The target is an EVE domain-containing protein from Gammaproteobacteria.

Target sequence: MAKWLLKSEPSDYSIDDLAQDEITVWNGIRNFQARNFIKEKMRVDDSILFYHSSCKLTGVVGIAKVVSEAYADPAQFDEKSQYYDKKSQQENPKWFVIDVKFERKATAIFLLKEMKTSPELEDLLLFKQSRLSVLPVTDKQWHFIVSKINS

Starting minibinder sequence: DDEDEDESEDEEDSKEFEEFRRRFERFFRESMRRIKRLLEELEDSGGEEEIEFFRRQLESLEDMFRRPLDLHLMFYLRRDVKRLIKRIERELAQ

Here is the predicted structure of the unmutated complex.
């Protein structure tokens, strides 16, 4: 079971929105590295750290789970969509999404500023590739982060 | 008492899917009306350039809604409808 960190701006989609929806699609991915993680590495039942980005209280705010196989992002074929990609083909789509399910909200936010001072997380891709919104997390990193968001 | 639990679960799953679909369709239609009202407010405030972008996104959502609705597409549309509403509301607040 792989572990991931997924970024979301809470003004667009928060952990509370996911709790209300129970299941949502993780869409809008237009970075090839993130697409490759979704298309090639993610599996149903993989664990997700839900991360609030670009906000006042930036950090890990909850846990979710991958609940679908990767499938083609329908927006890439829609000329009206901001995510349209004229070079993408129905028989060989470029962009993929997955569905995620809410599991729980953190009892305490593990803030980015606290994560940065944690030696257990020195190799976390979050710090090395700030524009990447879908990142793998090692089992060691995952257990440490989960310990910080559990009461 | 001889009923197969798998058959009972299939019937309940089908009922649950249809209930979700009906709630989703109501949500979607109400949301389209709400978005149209929000765009009228934005137009009245002089945001004509942003309005054309948002109208195009609204048309995209309406086009996808006409496709056969499975769970994936309904999750997709619900997410994007909520996102569009939030973006228009932020423009109105500026």
């Amino acid at each position: 079971m792989a572990k991931w960190l997924l970024k979301s701006e809470p003004s667009d989609y928060s952990i509370d929105d996911l709790a209300q929806d129970e299941i949502t699609v993780w869409n809008g991915i237009r970075n090839f590295q993130a697409r490759n993680f979704i298309k090639e590495k993610m599996r149903v039942d993989d664990s997700i750290l839900f991360y609030h980005s670009s906000c006042k209280l930036t950090g890990v705010v909850g846990i979710a789970k991958v609940v679908s196989e990767a499938y083609a992002d329908p927006a890439q074929f829609d000329e009206k969509s901001q995510y349209y990609d004229k070079k993408s083909q129905q028989e060989n789509p470029k962009w993929f999404v997955i569905d995620v399910k809410f599991e729980r909200k953190a009892t305490a936010i593990f803030l980015l500023k606290e994560m940065k001072t944690s030696p257990e997380l020195e190799d976390l891709l979050l710090f090395k590739q700030s524009r990447l919104s879908v990142l793998p997390v090692t089992d060691k990193q995952w257990h440490f982060i989960v310990s910080k968001i559990n009461s | 008492d001889d009923e197969d639990e798998d058959e009972s679960e299939d019937e309940e799953d089908s009922k649950e899917f249809e209930e979700f679909r009906r709630r989703f369709e109501r949500f979607f239609r109400e949301s389209m009306r709400r978005i149209k009202r929000l765009l009228e407010e934005l137009e009245d405030s002089g945001g004509e350039e942003e309005i054309e972008f948002f109208r195009r996104q609204l048309e995209s959502l309406e086009d996808m809604f006409r496709r056969p609705l499975d769970l994936h597409l309904m999750f997709y549309l619900r997410r994007d409808v909520k996102r569009l509403i939030k973006r228009i509301e932020r423009e109105l607040a500026q």

All structures and binding changes here came from a computer model that evaluated predicted interfaces, not from measurements.

The first candidate made three substitutions in the starting design, the initial reference: M64->V in helix 2, and R78->T and K82->R in helix 3. M64 had packed against target P74, A75 and D78. R78 had hydrogen-bonded to the backbone of target D21 and I23, and both it and K82 formed salt bridges with D21. The candidate was a far poorer predicted binder. R82 kept its salt bridge, but V64 and T78 made no lasting contact, probably being too short to reach.

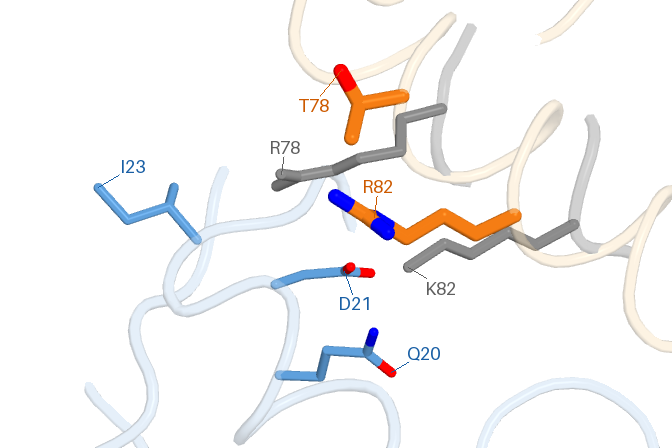
K82->R and R78->T near target Q20, D21 and I23, with old side chains gray, new ones orange and target residues blue. In every panel, a dashed line is a polar contact in that particular model; the text goes by what most predictions agree on, which may be fewer bonds.

H72->Y and R78->K changed helix 3, where H72 had rested on target Y71 and hydrogen-bonded to D99, and R78 had held target D21 and I23. The pair was predicted to impair binding severely. The model could not place this binder with confidence, leaving the cause unclear.

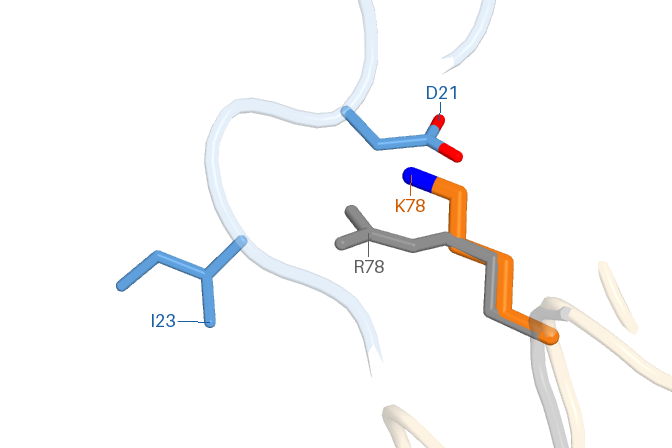
R78->K beside target D21 and I23.

In helix 2, Q57->S and E59->Q replaced a hydrogen-bond donor to the backbone of target K80 and Q82, and a salt-bridge partner of K80. Predicted binding declined. S57 lost touch with that target loop and Q59 only grazed it, suggesting that reach, negative charge or both mattered there.

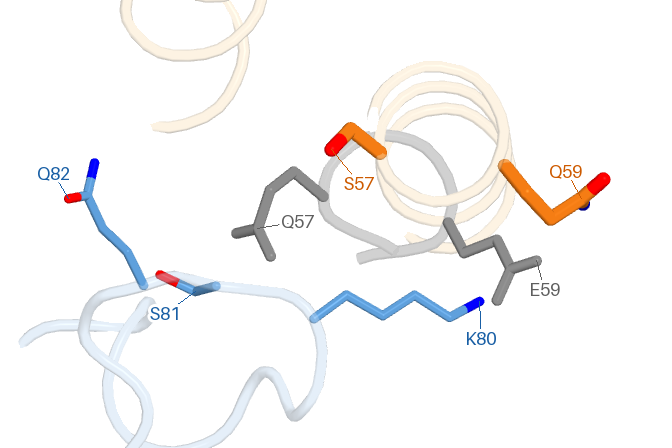
Q57->S and E59->Q with target K80, S81 and Q82.

F75->H and K86->T came next, both in helix 3. F75 had packed on the target strand at I23 and T24, while K86 lay against target D12 and paired with D17. This was a poorer predicted binder. H75 retained only I23, and T86 merely brushed target S11. A more polar ring on a greasy contact, or the missing positive charge, could explain it.

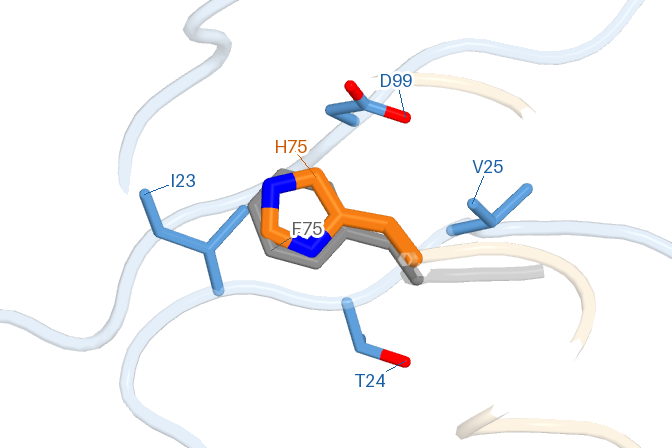
F75->H with target I23, T24, V25 and D99.

K82->Y and R90->N altered two helix 3 residues that had formed salt bridges with target D21 and D12, respectively; R90 also bonded to the backbone of target S11. The model predicted much weaker binding. Y82 hardly met D21 and N90 had no stable partner. Binder R79 and R83 picked up bridges to D12, but these apparently did not make up for removing two cations from an acidic surface.

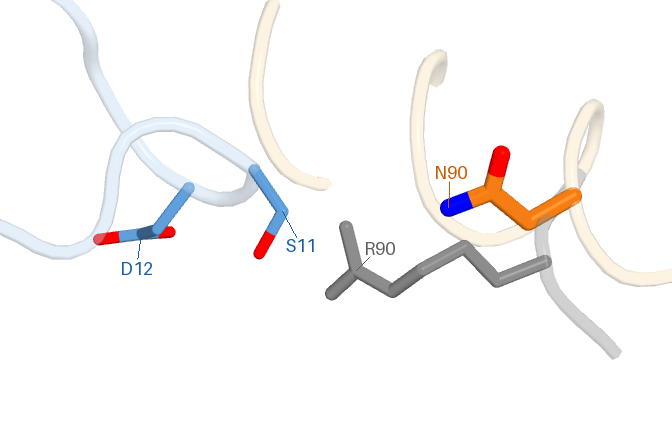
R90->N near target S11 and D12.

Another helix 3 candidate combined H72->L, Y76->M and R83->L. H72 had contacted target Y71 and D99, and R83 had skimmed target N27 and Y83. Y76 had spread across target V25, N27, D73 and P74, hydrogen-bonding to D73. Predicted binding fell sharply. No reliable bound arrangement emerged, so the loss of polar groups is only a possible explanation.

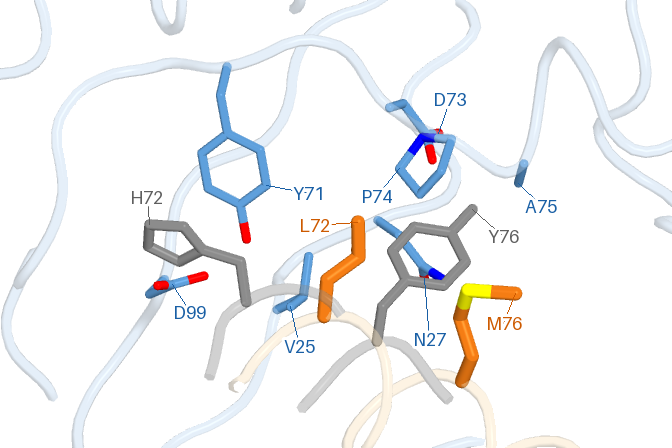
Y76->M and H72->L with target V25, N27, Y71, D73, P74, A75 and D99.

K86->R and R87->Q changed neighbors in helix 3, the first touching target D12 and D17, the second hydrogen-bonded to target Q82. Together they were predicted to improve binding, and this candidate became the reference. R86 kept the lysine's contacts and added a hydrogen bond to the D12 backbone, while Q87 scarcely reached Q82. Binder R79 also took over the D12 salt bridge from R90. Arginine's broad, hydrogen-bonding tip may have suited this acidic loop, though neither substitution was tested alone.

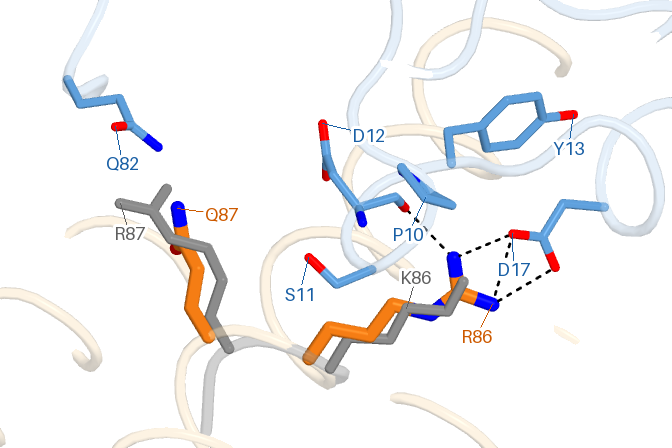
K86->R and R87->Q with target P10, S11, D12, Y13, D17 and Q82.

On this new reference, E59->N replaced the helix 2 partner of target K80, and D80->Q replaced a helix 3 residue hydrogen-bonded to target N27. The result was a much poorer predicted binder. Q80 preserved its bond, but N59 made only glancing contact, and binder R56 and Q57 lost backbone bonds to the target loop around K80. A loosened hold on that loop was a plausible cause.

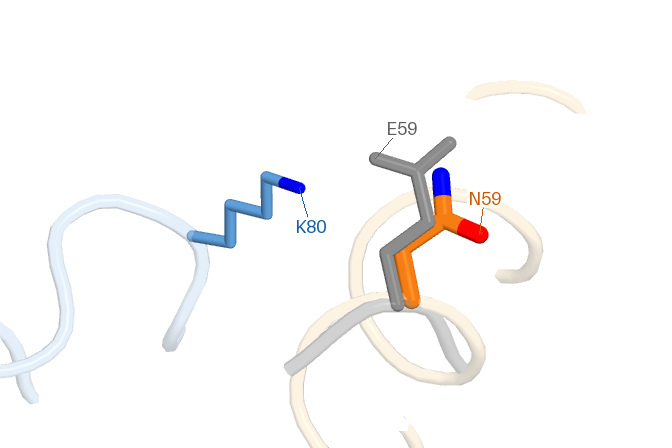
E59->N beside target K80.

E59->D, M64->Q and R79->K were then combined. E59 had paired with target K80, M64 had packed on target P74 and D78, and R79, in helix 3, had bridged to target D12 while lying on Y13 and V25. The substitutions impaired predicted binding. D59 touched K80 without a salt bridge, perhaps being too short, and Q64 barely met D78. K79 gained hydrogen bonds to target V25 and N27 but gave up D12.

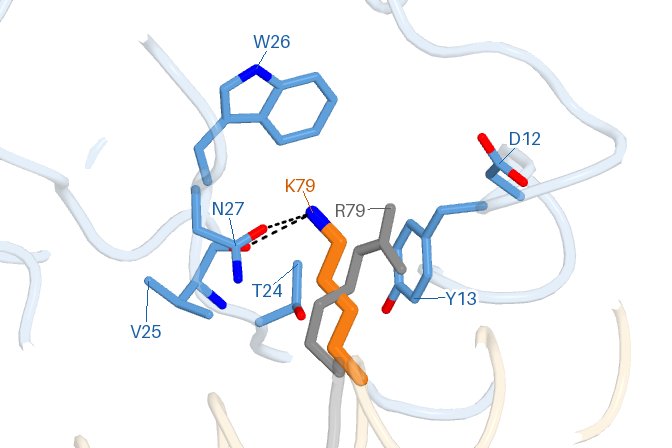
R79->K with target D12, Y13, T24, V25, W26 and N27.

Y76->V and R83->M addressed the tyrosine on the target's V25 and P74 patch and an arginine that, in this reference, bonded to target D12 and N27. The model rated this a poorer binder. V76 still packed on V25 and P74 but lost N27 and D73, and M83 only leaned on D12. Nonpolar side chains could keep some packing but could not supply the polar bonds, which likely hurt.

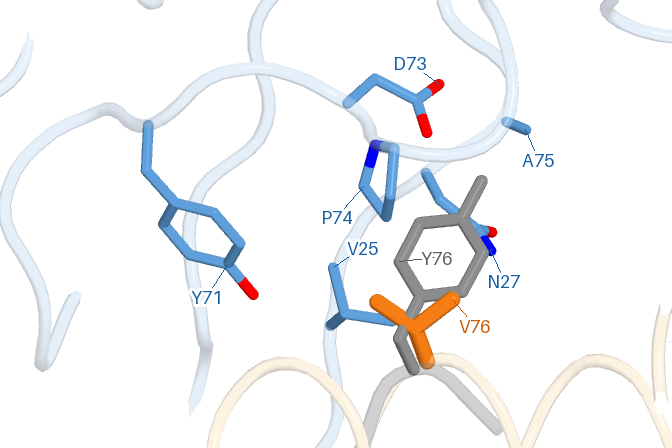
Y76->V with target V25, N27, Y71, D73, P74 and A75.

F53->Y changed a helix 2 ring packed on target Q82, and Y76->N changed the tyrosine bonded to target D73. Binding was predicted to weaken. Y53 added a hydrogen bond to Q82, and N76 bonded to target N27 and Y71. However, the D73 contact vanished, as did binder R78's salt bridge to D21, so the new bonds seemingly counted for less than those lost.

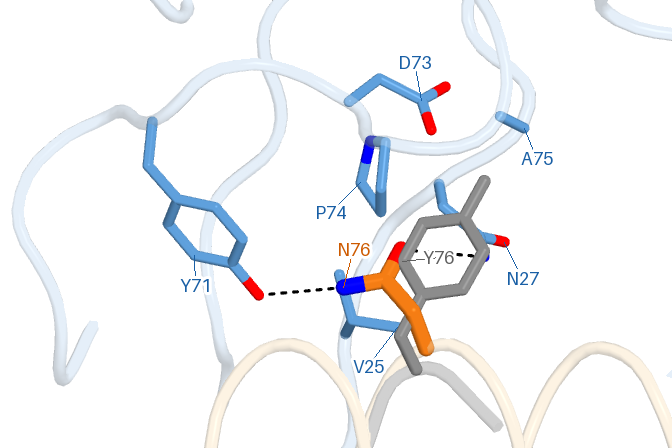
Y76->N with target V25, N27, Y71, D73, P74 and A75.

The same positions, facing target Q82 and the patch around D73, next received F53->L and Y76->Q. This pairing was a far poorer predicted binder. Q76 kept the D73 hydrogen bond but covered less of the patch. L53 left Q82, and binder Q57 lost its backbone bonds, suggesting that a ring at 53 helped seat helix 2.

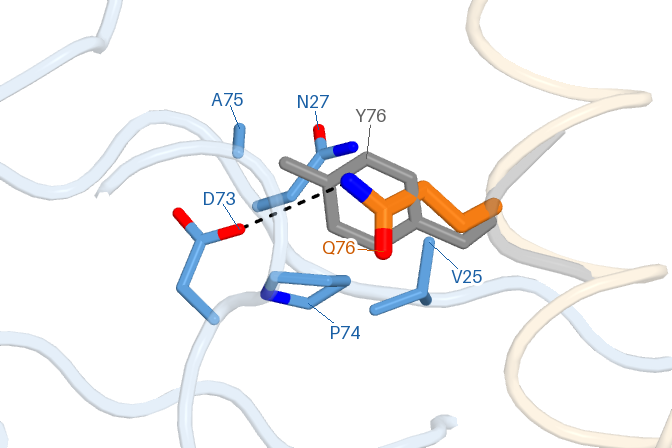
Y76->Q with target V25, N27, D73, P74 and A75.

F53->A, E59->P and Y76->G replaced the partners of target Q82, K80 and the V25 patch, respectively. A large loss of binding was predicted. A53 made no consistent contact, P59 touched K80 without a salt bridge, and G76 barely reached V25 and N27. Proline and glycine also tend to destabilize helices, which may have added to the cost.

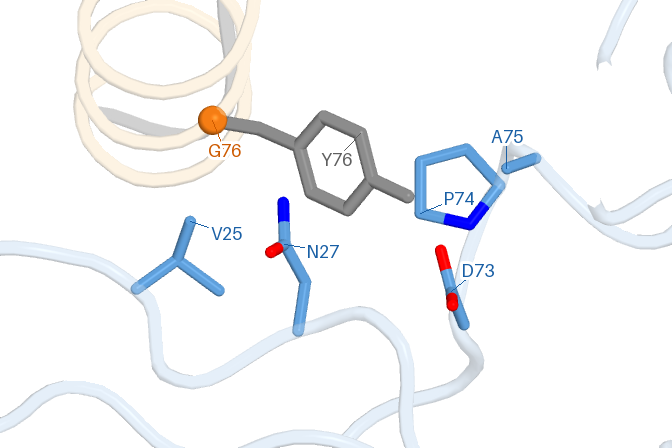
Y76->G with target V25, N27, D73, P74 and A75.

Along helix 3, Y76->L, R78->K and R90->I changed residues hydrogen-bonded to target D73, the D21 and I23 backbone, and the S11 backbone, respectively. The candidate was a poorer predicted binder than the reference. L76 held only V25 and P74, K78 just grazed D21, and I90 had no regular contact. Charge alone seemed insufficient at 78, where lysine did not reproduce arginine's hydrogen bonds.

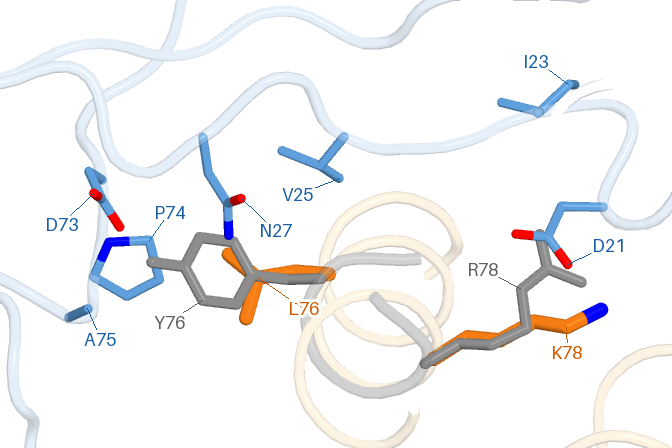
Y76->L and R78->K with target D21, I23, V25, N27, D73, P74 and A75.

F53->L and F75->H replaced the phenylalanines on target Q82 and I23. They were predicted to impair binding greatly. H75 still packed on I23 and also touched target T24, whereas L53 again left Q82 and binder Q57 again lost its backbone bonds. The repeat supported a role for the ring at 53, without clearing H75.

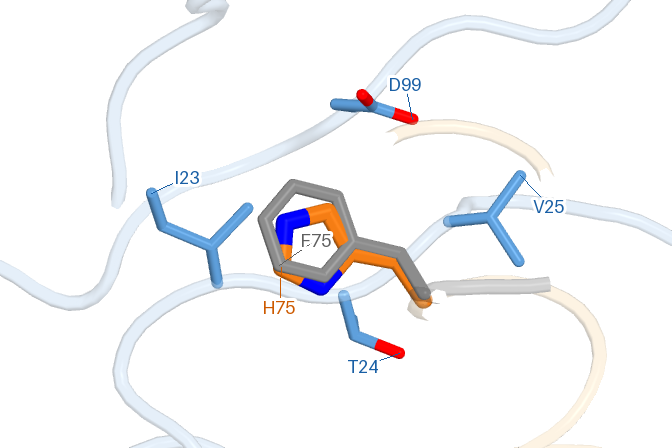
F75->H with target I23, T24, V25 and D99.

S8->A and F24->V, at helix 1 positions with no steady target contact, accompanied F75->L, at the residue packed on target I23. This was a better predicted binder and became the reference. L75 packed on both I23 and target D99, and binder Y76 gained a hydrogen bond to target N27. Leucine may have fitted the strand better while staying nonpolar, unlike histidine, but indirect effects from helix 1 could not be excluded.

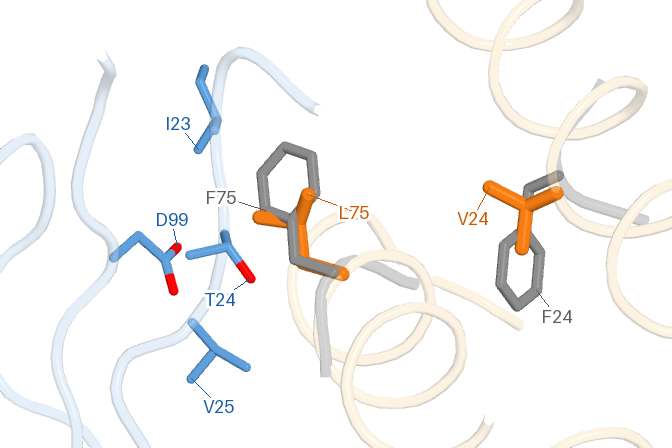
F75->L and F24->V, with target I23, T24, V25 and D99 drawn.

D4->G changed a helix 1 residue that did not engage the target, and H72->N changed the contact with target Y71 and D99. Predicted binding was essentially unchanged, so the reference stayed. N72 still packed on Y71 but lost the D99 hydrogen bond, suggesting that this bond was dispensable.

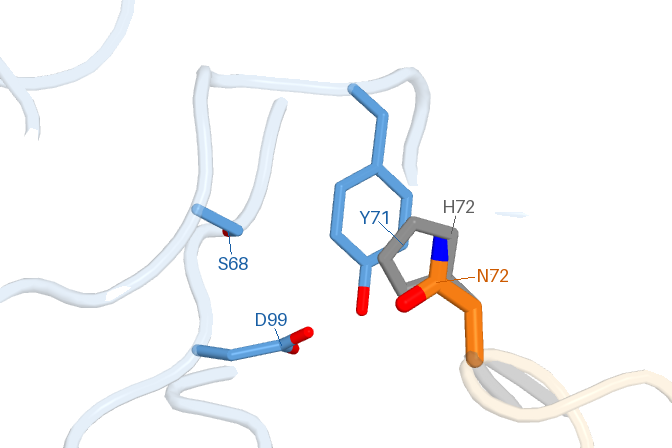
H72->N with target S68, Y71 and D99.

The best design carried S8->A, F24->V, F75->L, K86->R and R87->Q. It was a far better predicted binder than the start, with a confidently modelled interface.

Final sequence: DDEDEDEAEDEEDSKEFEEFRRRVERFFRESMRRIKRLLEELEDSGGEEEIEFFRRQLESLEDMFRRPLDLHLMLYLRRDVKRLIRQIERELAQ

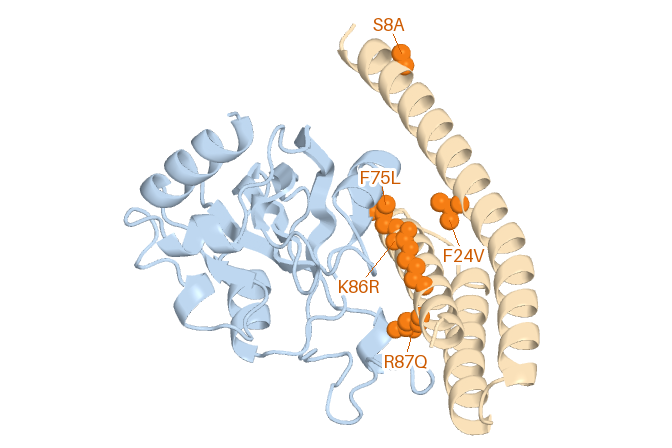
The final complex, with the target pale blue, the binder pale orange and side chains that differ from the start as orange spheres.

The predictions favored a positively charged helix 3 against the target's acidic D12, D17 and D21, with arginine at binder positions 78, 79, 83, 86 and 90 and a cation at 82. They favored tyrosine at 76, combining broad packing with hydrogen bonds to target D73 and N27, and nonpolar leucine at 75 against target I23. Position 72 accepted histidine or asparagine against target Y71. On helix 2, the preferred set was phenylalanine at 53, glutamine at 57 and glutamate at 59, holding the target loop from K80 to Q82.

The models disfavored candidates that shortened these long side chains, removed their charges, swapped R78 for lysine, put histidine at 75 or gave up the rings at 53 and 76. Because every candidate carried several substitutions, each single-position preference remains an inference.